The target is UPF0102 protein GX138_04760, from Bacillota bacterium.

Target sequence: MKDRKSLGRYGENEAINYLENNDYIIRERNFLTPMGEIDIIAEKNNEIVFVEVKARSSFAYGEAYLSVGAKKKQKYRLMALFYIQNKFYQEPAYRFDIISILLDKRKERVVSLDHYKNAYV

Starting binder sequence: HVSKEKYKRIERILESLLKYLEERGHPGAKLAKEMLEYLIDNKDDEKSMKRLGYLVEFFRKKFKRLQ

The predicted pose of the binder on its target:
């Protein structure tokens, strides 16, 4: 991978493969809202799952565990509600997940993938 | 370049539109108000102005029939 845009796109593709292999249905990719972009919107067991993908190609492992404050959590809540109000009459059950992926640039493969369910990013 | 006065004018227009929509019970007015308040409270100079402009255009399209 040559740059961060290519790394992010590869990471998103791998996250989608992971989700589909674990019985998630992919509803949207790169869904645009006035507040920003939602990487993946998936569904499993009648629950809408909003997923942020964090792709890395180095051992900057600490950055993958950095928590985000209430400000970023509110941003994601507003983005999720924007999607929900446009797609559903009644608010469904929903949650936020993070998929953190460490990639090997030379071989274009996943070194590790961690799925954090009910993350408050 | 973006002036502080122009930014404040845009905020006032949006707040007036949101108040108008809330008084009439328009669907989505509450969410739009929360989104505007977030952008005002969490602005940086250029990104905040771009997002406010996008939100203004979003509302104009939604409420075109109020003319």

All structures and outcomes here are predictions from a computational model, and none has been verified by measurement.

Round 1 changes L to K at position 55, in the binder's third helix. Predicted affinity declines from the reference, which is the starting design. The change trades a hydrophobic side chain for a charged one, but neither design docks convincingly, so no contact explains the decline.

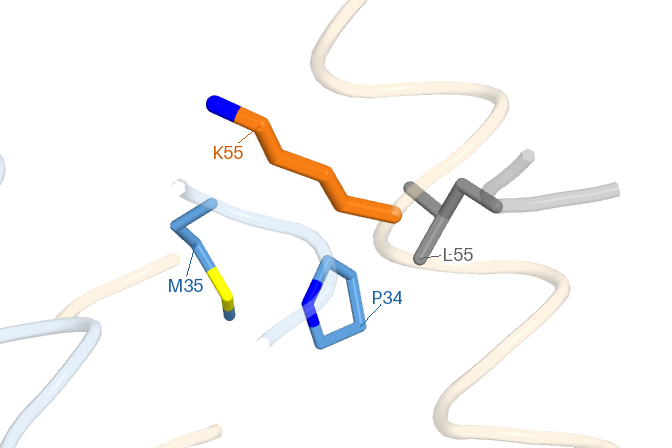
L to K at position 55 near target P34 and M35, with the old side chain gray, the new one orange and target residues blue. Throughout, dashed lines are the polar contacts of just the one model drawn; some don't hold up in repeat predictions, and the text doesn't count them.

Round 2 changes E to A at position 34, in the second helix, and L to W at position 55. The variant shows essentially unchanged predicted binding. It does settle into a pose: W55 lies against the target's nonpolar P34, M35, L78 and F82, while A34 grazes R77, L78 and L81. Neither change is kept.

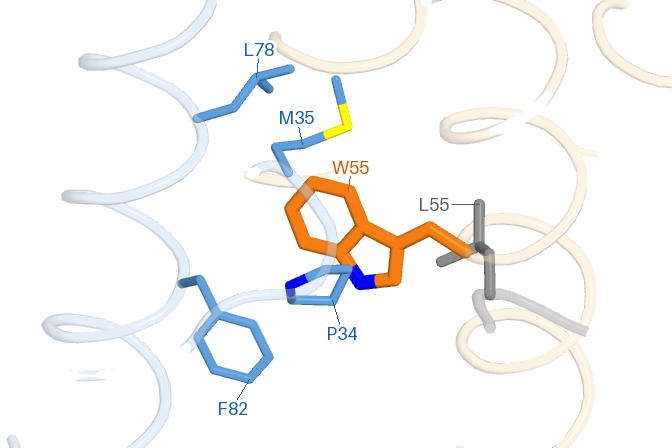
L to W at position 55, with target P34, M35, L78 and F82.

Round 3 changes L to W at position 31, in the second helix. The binder is predicted to be looser than the reference. With no reliable pose before or after, it is unclear why the larger side chain fares worse.

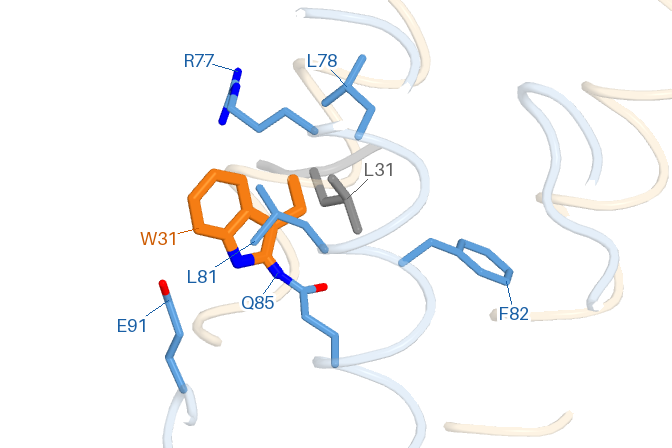
L to W at position 31, with target R77, L78, L81, F82, Q85 and E91.

Round 4 changes L to I at position 39, also in the second helix. Predicted affinity stays about level with the reference. A pose emerges, but I39 only brushes target M35, and this conservative swap is dropped.

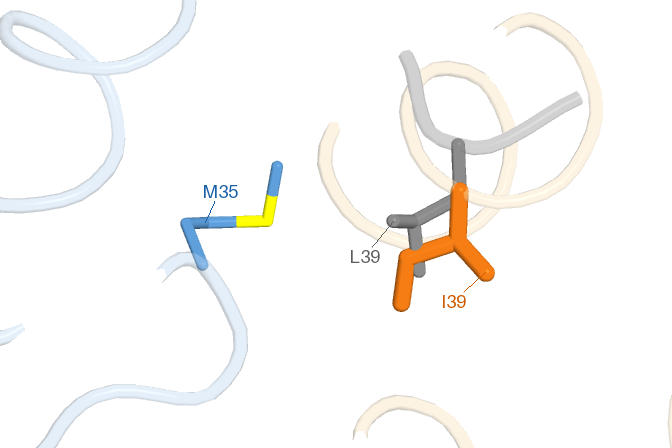
L to I at position 39, beside target M35.

Round 5 changes N to S at position 42 and R to K at position 51, in the second and third helices. The variant shows similar computed binding. Position 42 stays polar, position 51 stays positive, and the placement remains uncertain. The starting design is still the reference.

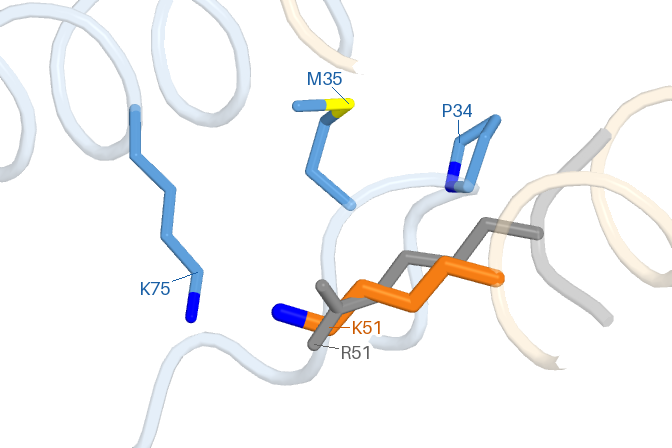
R to K at position 51, with target P34, M35 and K75.

Round 6 changes R to Q at position 51. The binder is predicted to be far tighter than the reference. It now docks in a defined way, with Q51 resting against target M35 and hydrogen bonding to its backbone. A neutral amide may suit this spot better than arginine or lysine, whose positive charge would sit near target K75. This variant becomes the reference.

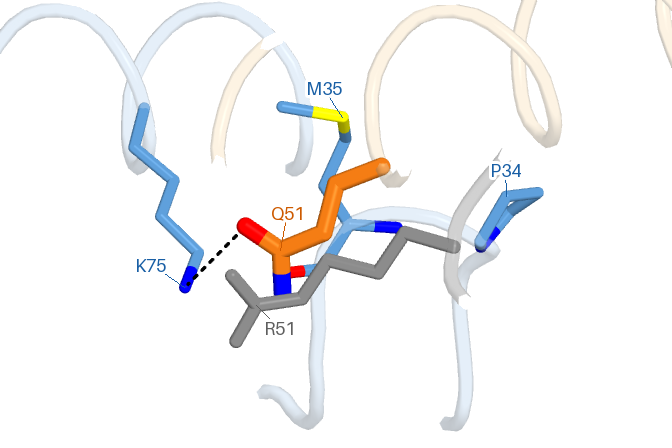
R to Q at position 51, with target P34, M35 and K75.

Round 7 changes L to A at position 31 and E to W at position 34. Predicted affinity hardly departs from the reference. L31 packs against target L81, whereas A31 only skims L78 and L81. W34 keeps the contact with L81 but replaces a salt bridge to R77 with packing. Binder E37 takes over that bridge, and binder M35 and N42 reach target L78 and K71, which may offset the losses. The pair is not kept.

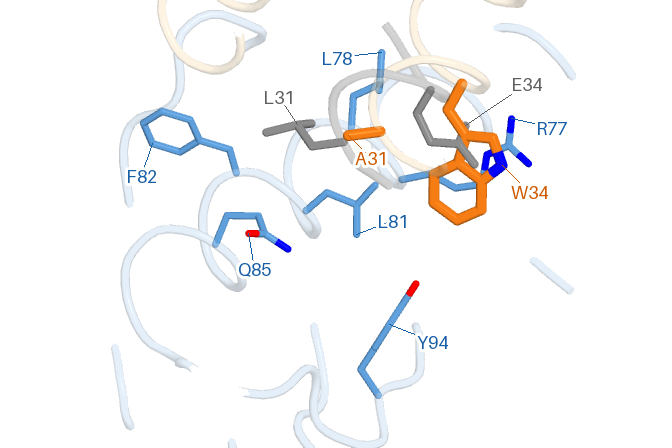
E to W at position 34 and L to A at position 31, with target R77, L78, L81, F82, Q85 and Y94.

Round 8 changes Y to F at position 38, in the second helix, and L to E at position 52, in the third. The variant shows poorer predicted binding. F38 keeps the tyrosine's contacts with target M35, Q74, K75 and L78 and adds K71, while E52 loses the leucine's faint touch on target M35. The binder's own M35 gains packing, but K30 loses its salt bridge to target E91, E34 its contact with L81, and D41 its hydrogen bond to Q74. These losses may account for the decline.

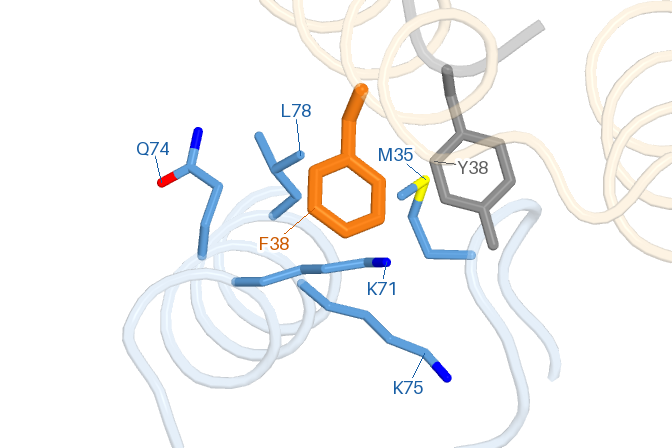
Y to F at position 38, with the old binder laid onto the new pose and target M35, K71, Q74, K75 and L78.

Round 9 changes P to D at position 27 and N to E at position 42, at opposite ends of the second helix. The binder is modelled as far looser than the reference. P27 packs against target Y89 and N42 hydrogen bonds to Q74, but with acids at both positions no dependable pose remains. Either change could be responsible.

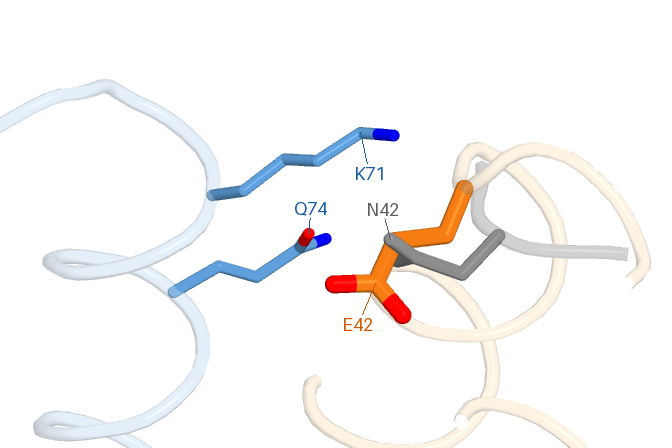
N to E at position 42, with the variant laid onto the earlier design's pose and target K71 and Q74.

Round 10 changes L to F at position 31 and L to A at position 55. Predicted affinity falls below the reference. F31 extends beyond target L81 to L78, F82 and Q85, but A55 retains only P34 of the leucine's partners, losing M35, L78 and F82. The pose shifts, bringing binder M35 and L39 onto the target loop around M35 and breaking the same contacts lost by K30, E34 and D41 in round 8. More packing in one place seems not to make up for losses elsewhere.

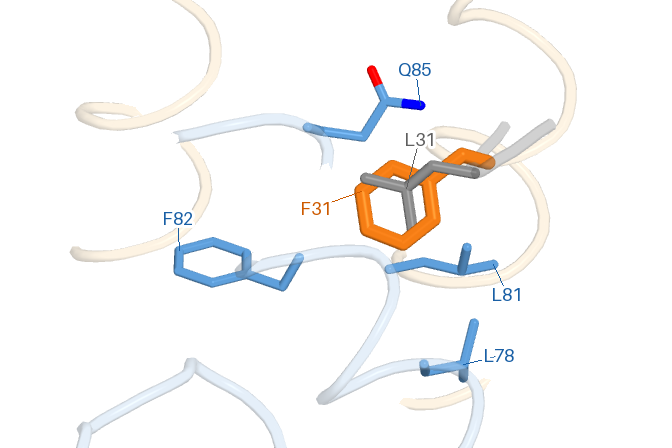
L to F at position 31, with target L78, L81, F82 and Q85.

Round 11 changes L to N at position 55 and F to L at position 58, both in the third helix. The variant shows much poorer predicted binding and no longer docks reliably. In the reference, L55 covers the target's hydrophobic patch and F58 joins it at P34 and F82. Making one polar and the other smaller probably leaves that patch poorly covered.

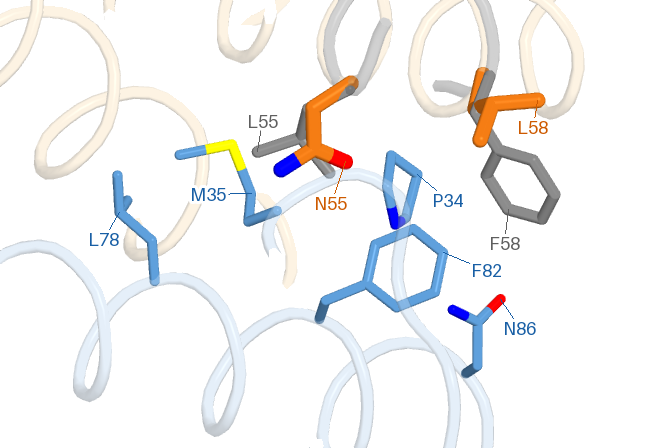
L to N at position 55 and F to L at position 58, with target P34, M35, L78, F82 and N86.

Round 12 changes Y to R at position 54, in the third helix, and F to Y at position 58. The binder is predicted to be tighter than the reference. R54, like the tyrosine before it, only grazes target P34. Y58 gives up P34, stays against F82 and gains a hydrogen bond to N86. Tyrosine plausibly suits this border between nonpolar and polar surface, although its effect is not isolated. Both changes enter the reference.

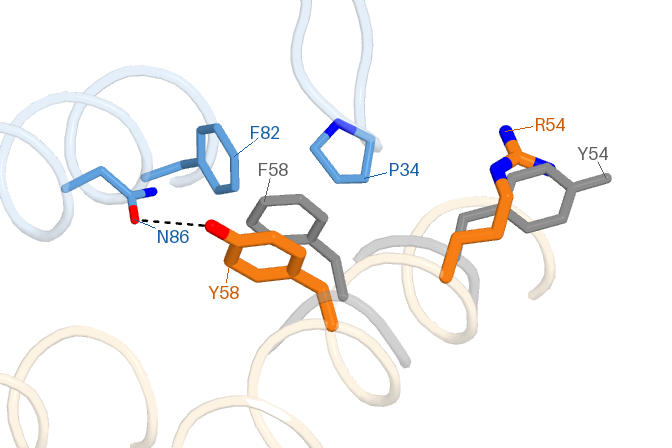
F to Y at position 58 and Y to R at position 54, with target P34, F82 and N86.

Round 13 changes Y to I at position 38 and F to Y at position 59, the latter in the third helix. Predicted affinity drops sharply from the reference, and the pose becomes uncertain. Isoleucine may be unable to span target M35, Q74, K75 and L78 as the ring does. Alternatively, a hydroxyl may fit badly where F59 meets target F82 and Q85.

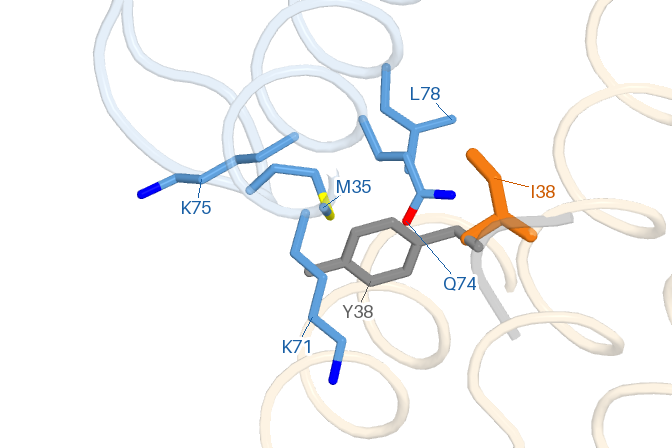
Y to I at position 38, with target M35, K71, Q74, K75 and L78.

Round 14 changes Y to F at position 38 and F to L at position 59. The variant shows much better predicted binding. F38 holds the tyrosine's contacts, while L59 leaves target F82 and only brushes Q85. Binder L31 now reaches F82, P27 reaches Q90, and S48 hydrogen bonds to K75. In exchange, the backbone of binder G28 loses its hydrogen bond to Q85, K30 its packing on E91, and L55 its contact with L78. The helices may be seating better, but since F38 also appears in the weaker pair of round 8, neither change can take sole credit. Both are carried forward.

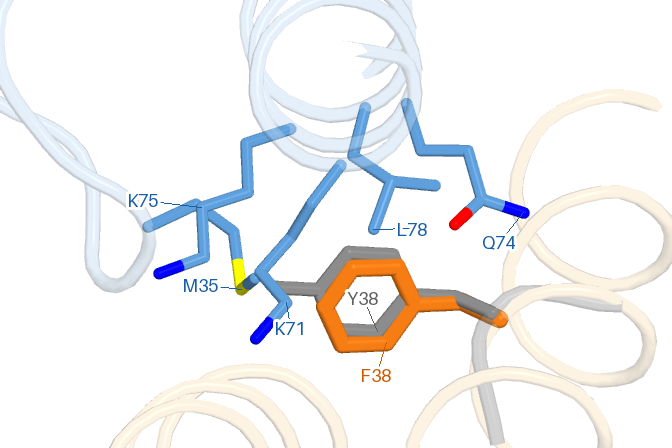
Y to F at position 38, with target M35, K71, Q74, K75 and L78.

Round 15 changes L to V at position 31 and M to N at position 35, both in the binder's second helix. The binder is expected to be far looser than the reference, and it has no trustworthy pose. L31 packs against target L78, L81 and F82, and binder M35 lightly touches L78. Since A31 is tolerated in round 7, shortening position 31 may not be the whole explanation. The polar N35, or the poor helix-forming tendency of both new residues, could contribute.

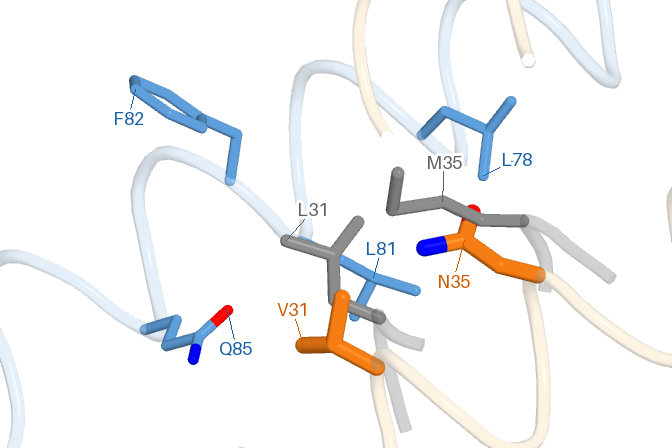
L to V at position 31 and M to N at position 35, with target L78, L81, F82 and Q85.

Round 16 changes D to E at position 41, in the second helix. Predicted affinity matches the reference closely. Both acids hydrogen bond to target Q74, so the extra length appears to add nothing, and D41 stays.

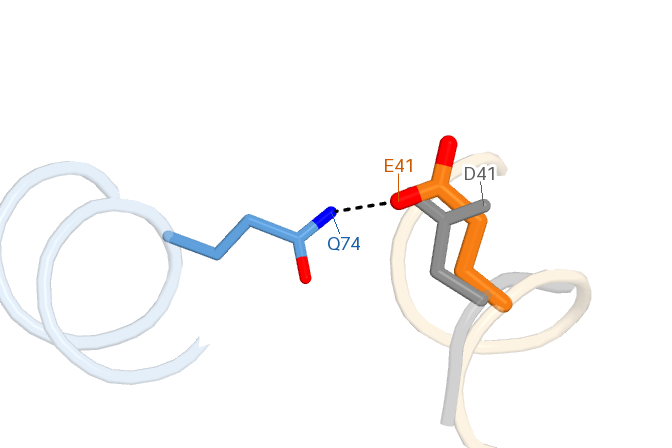
D to E at position 41, beside target Q74.

The best design overall comes from round 14. It carries F38, Q51, R54, Y58 and L59, has a confidently modelled interface, and is predicted to bind far better than the start.

Final binder sequence: HVSKEKYKRIERILESLLKYLEERGHPGAKLAKEMLEFLIDNKDDEKSMKQLGRLVEYLRKKFKRLQ

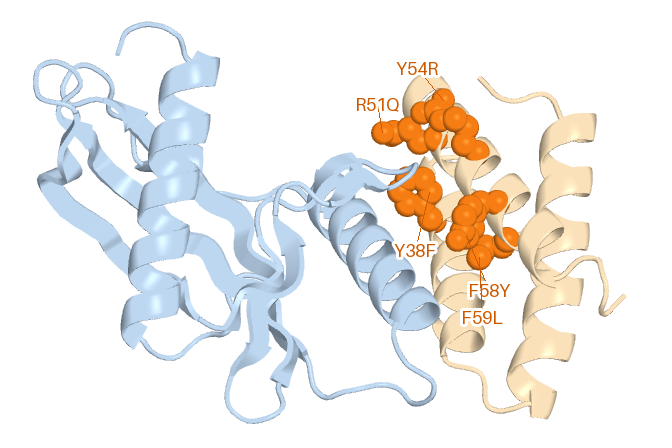
The final complex, with the target pale blue, the binder pale orange and side chains that differ from the start as orange spheres.

The predictions favor a binder that covers the target's P34, M35, L78, L81 and F82 with leucines at positions 31 and 55 and an aromatic ring at 38, best as F38 paired with L59. They favor neutral glutamine at 51, bonding to the backbone of target M35 and to K75, and tyrosine at 58, tested together with R54, to reach both F82 and N86.

Around this core, the favored design matches the target's charges, pairing binder K30 with E91, E34 with R77 and D45 with K71. Binder D41 and N42 hydrogen bond to Q74, S48 to K75, and K62 to Q85 and N86, while P27 rests against Q85, Y89 and Q90.

The predictions argue against a positive charge at 51, small or polar residues at 55, bulky rings at 31, a non-aromatic residue at 38, asparagine at 35, and acids at 27, 42 or 52. Most of these cautions come from paired changes, so the blame on any single position remains tentative.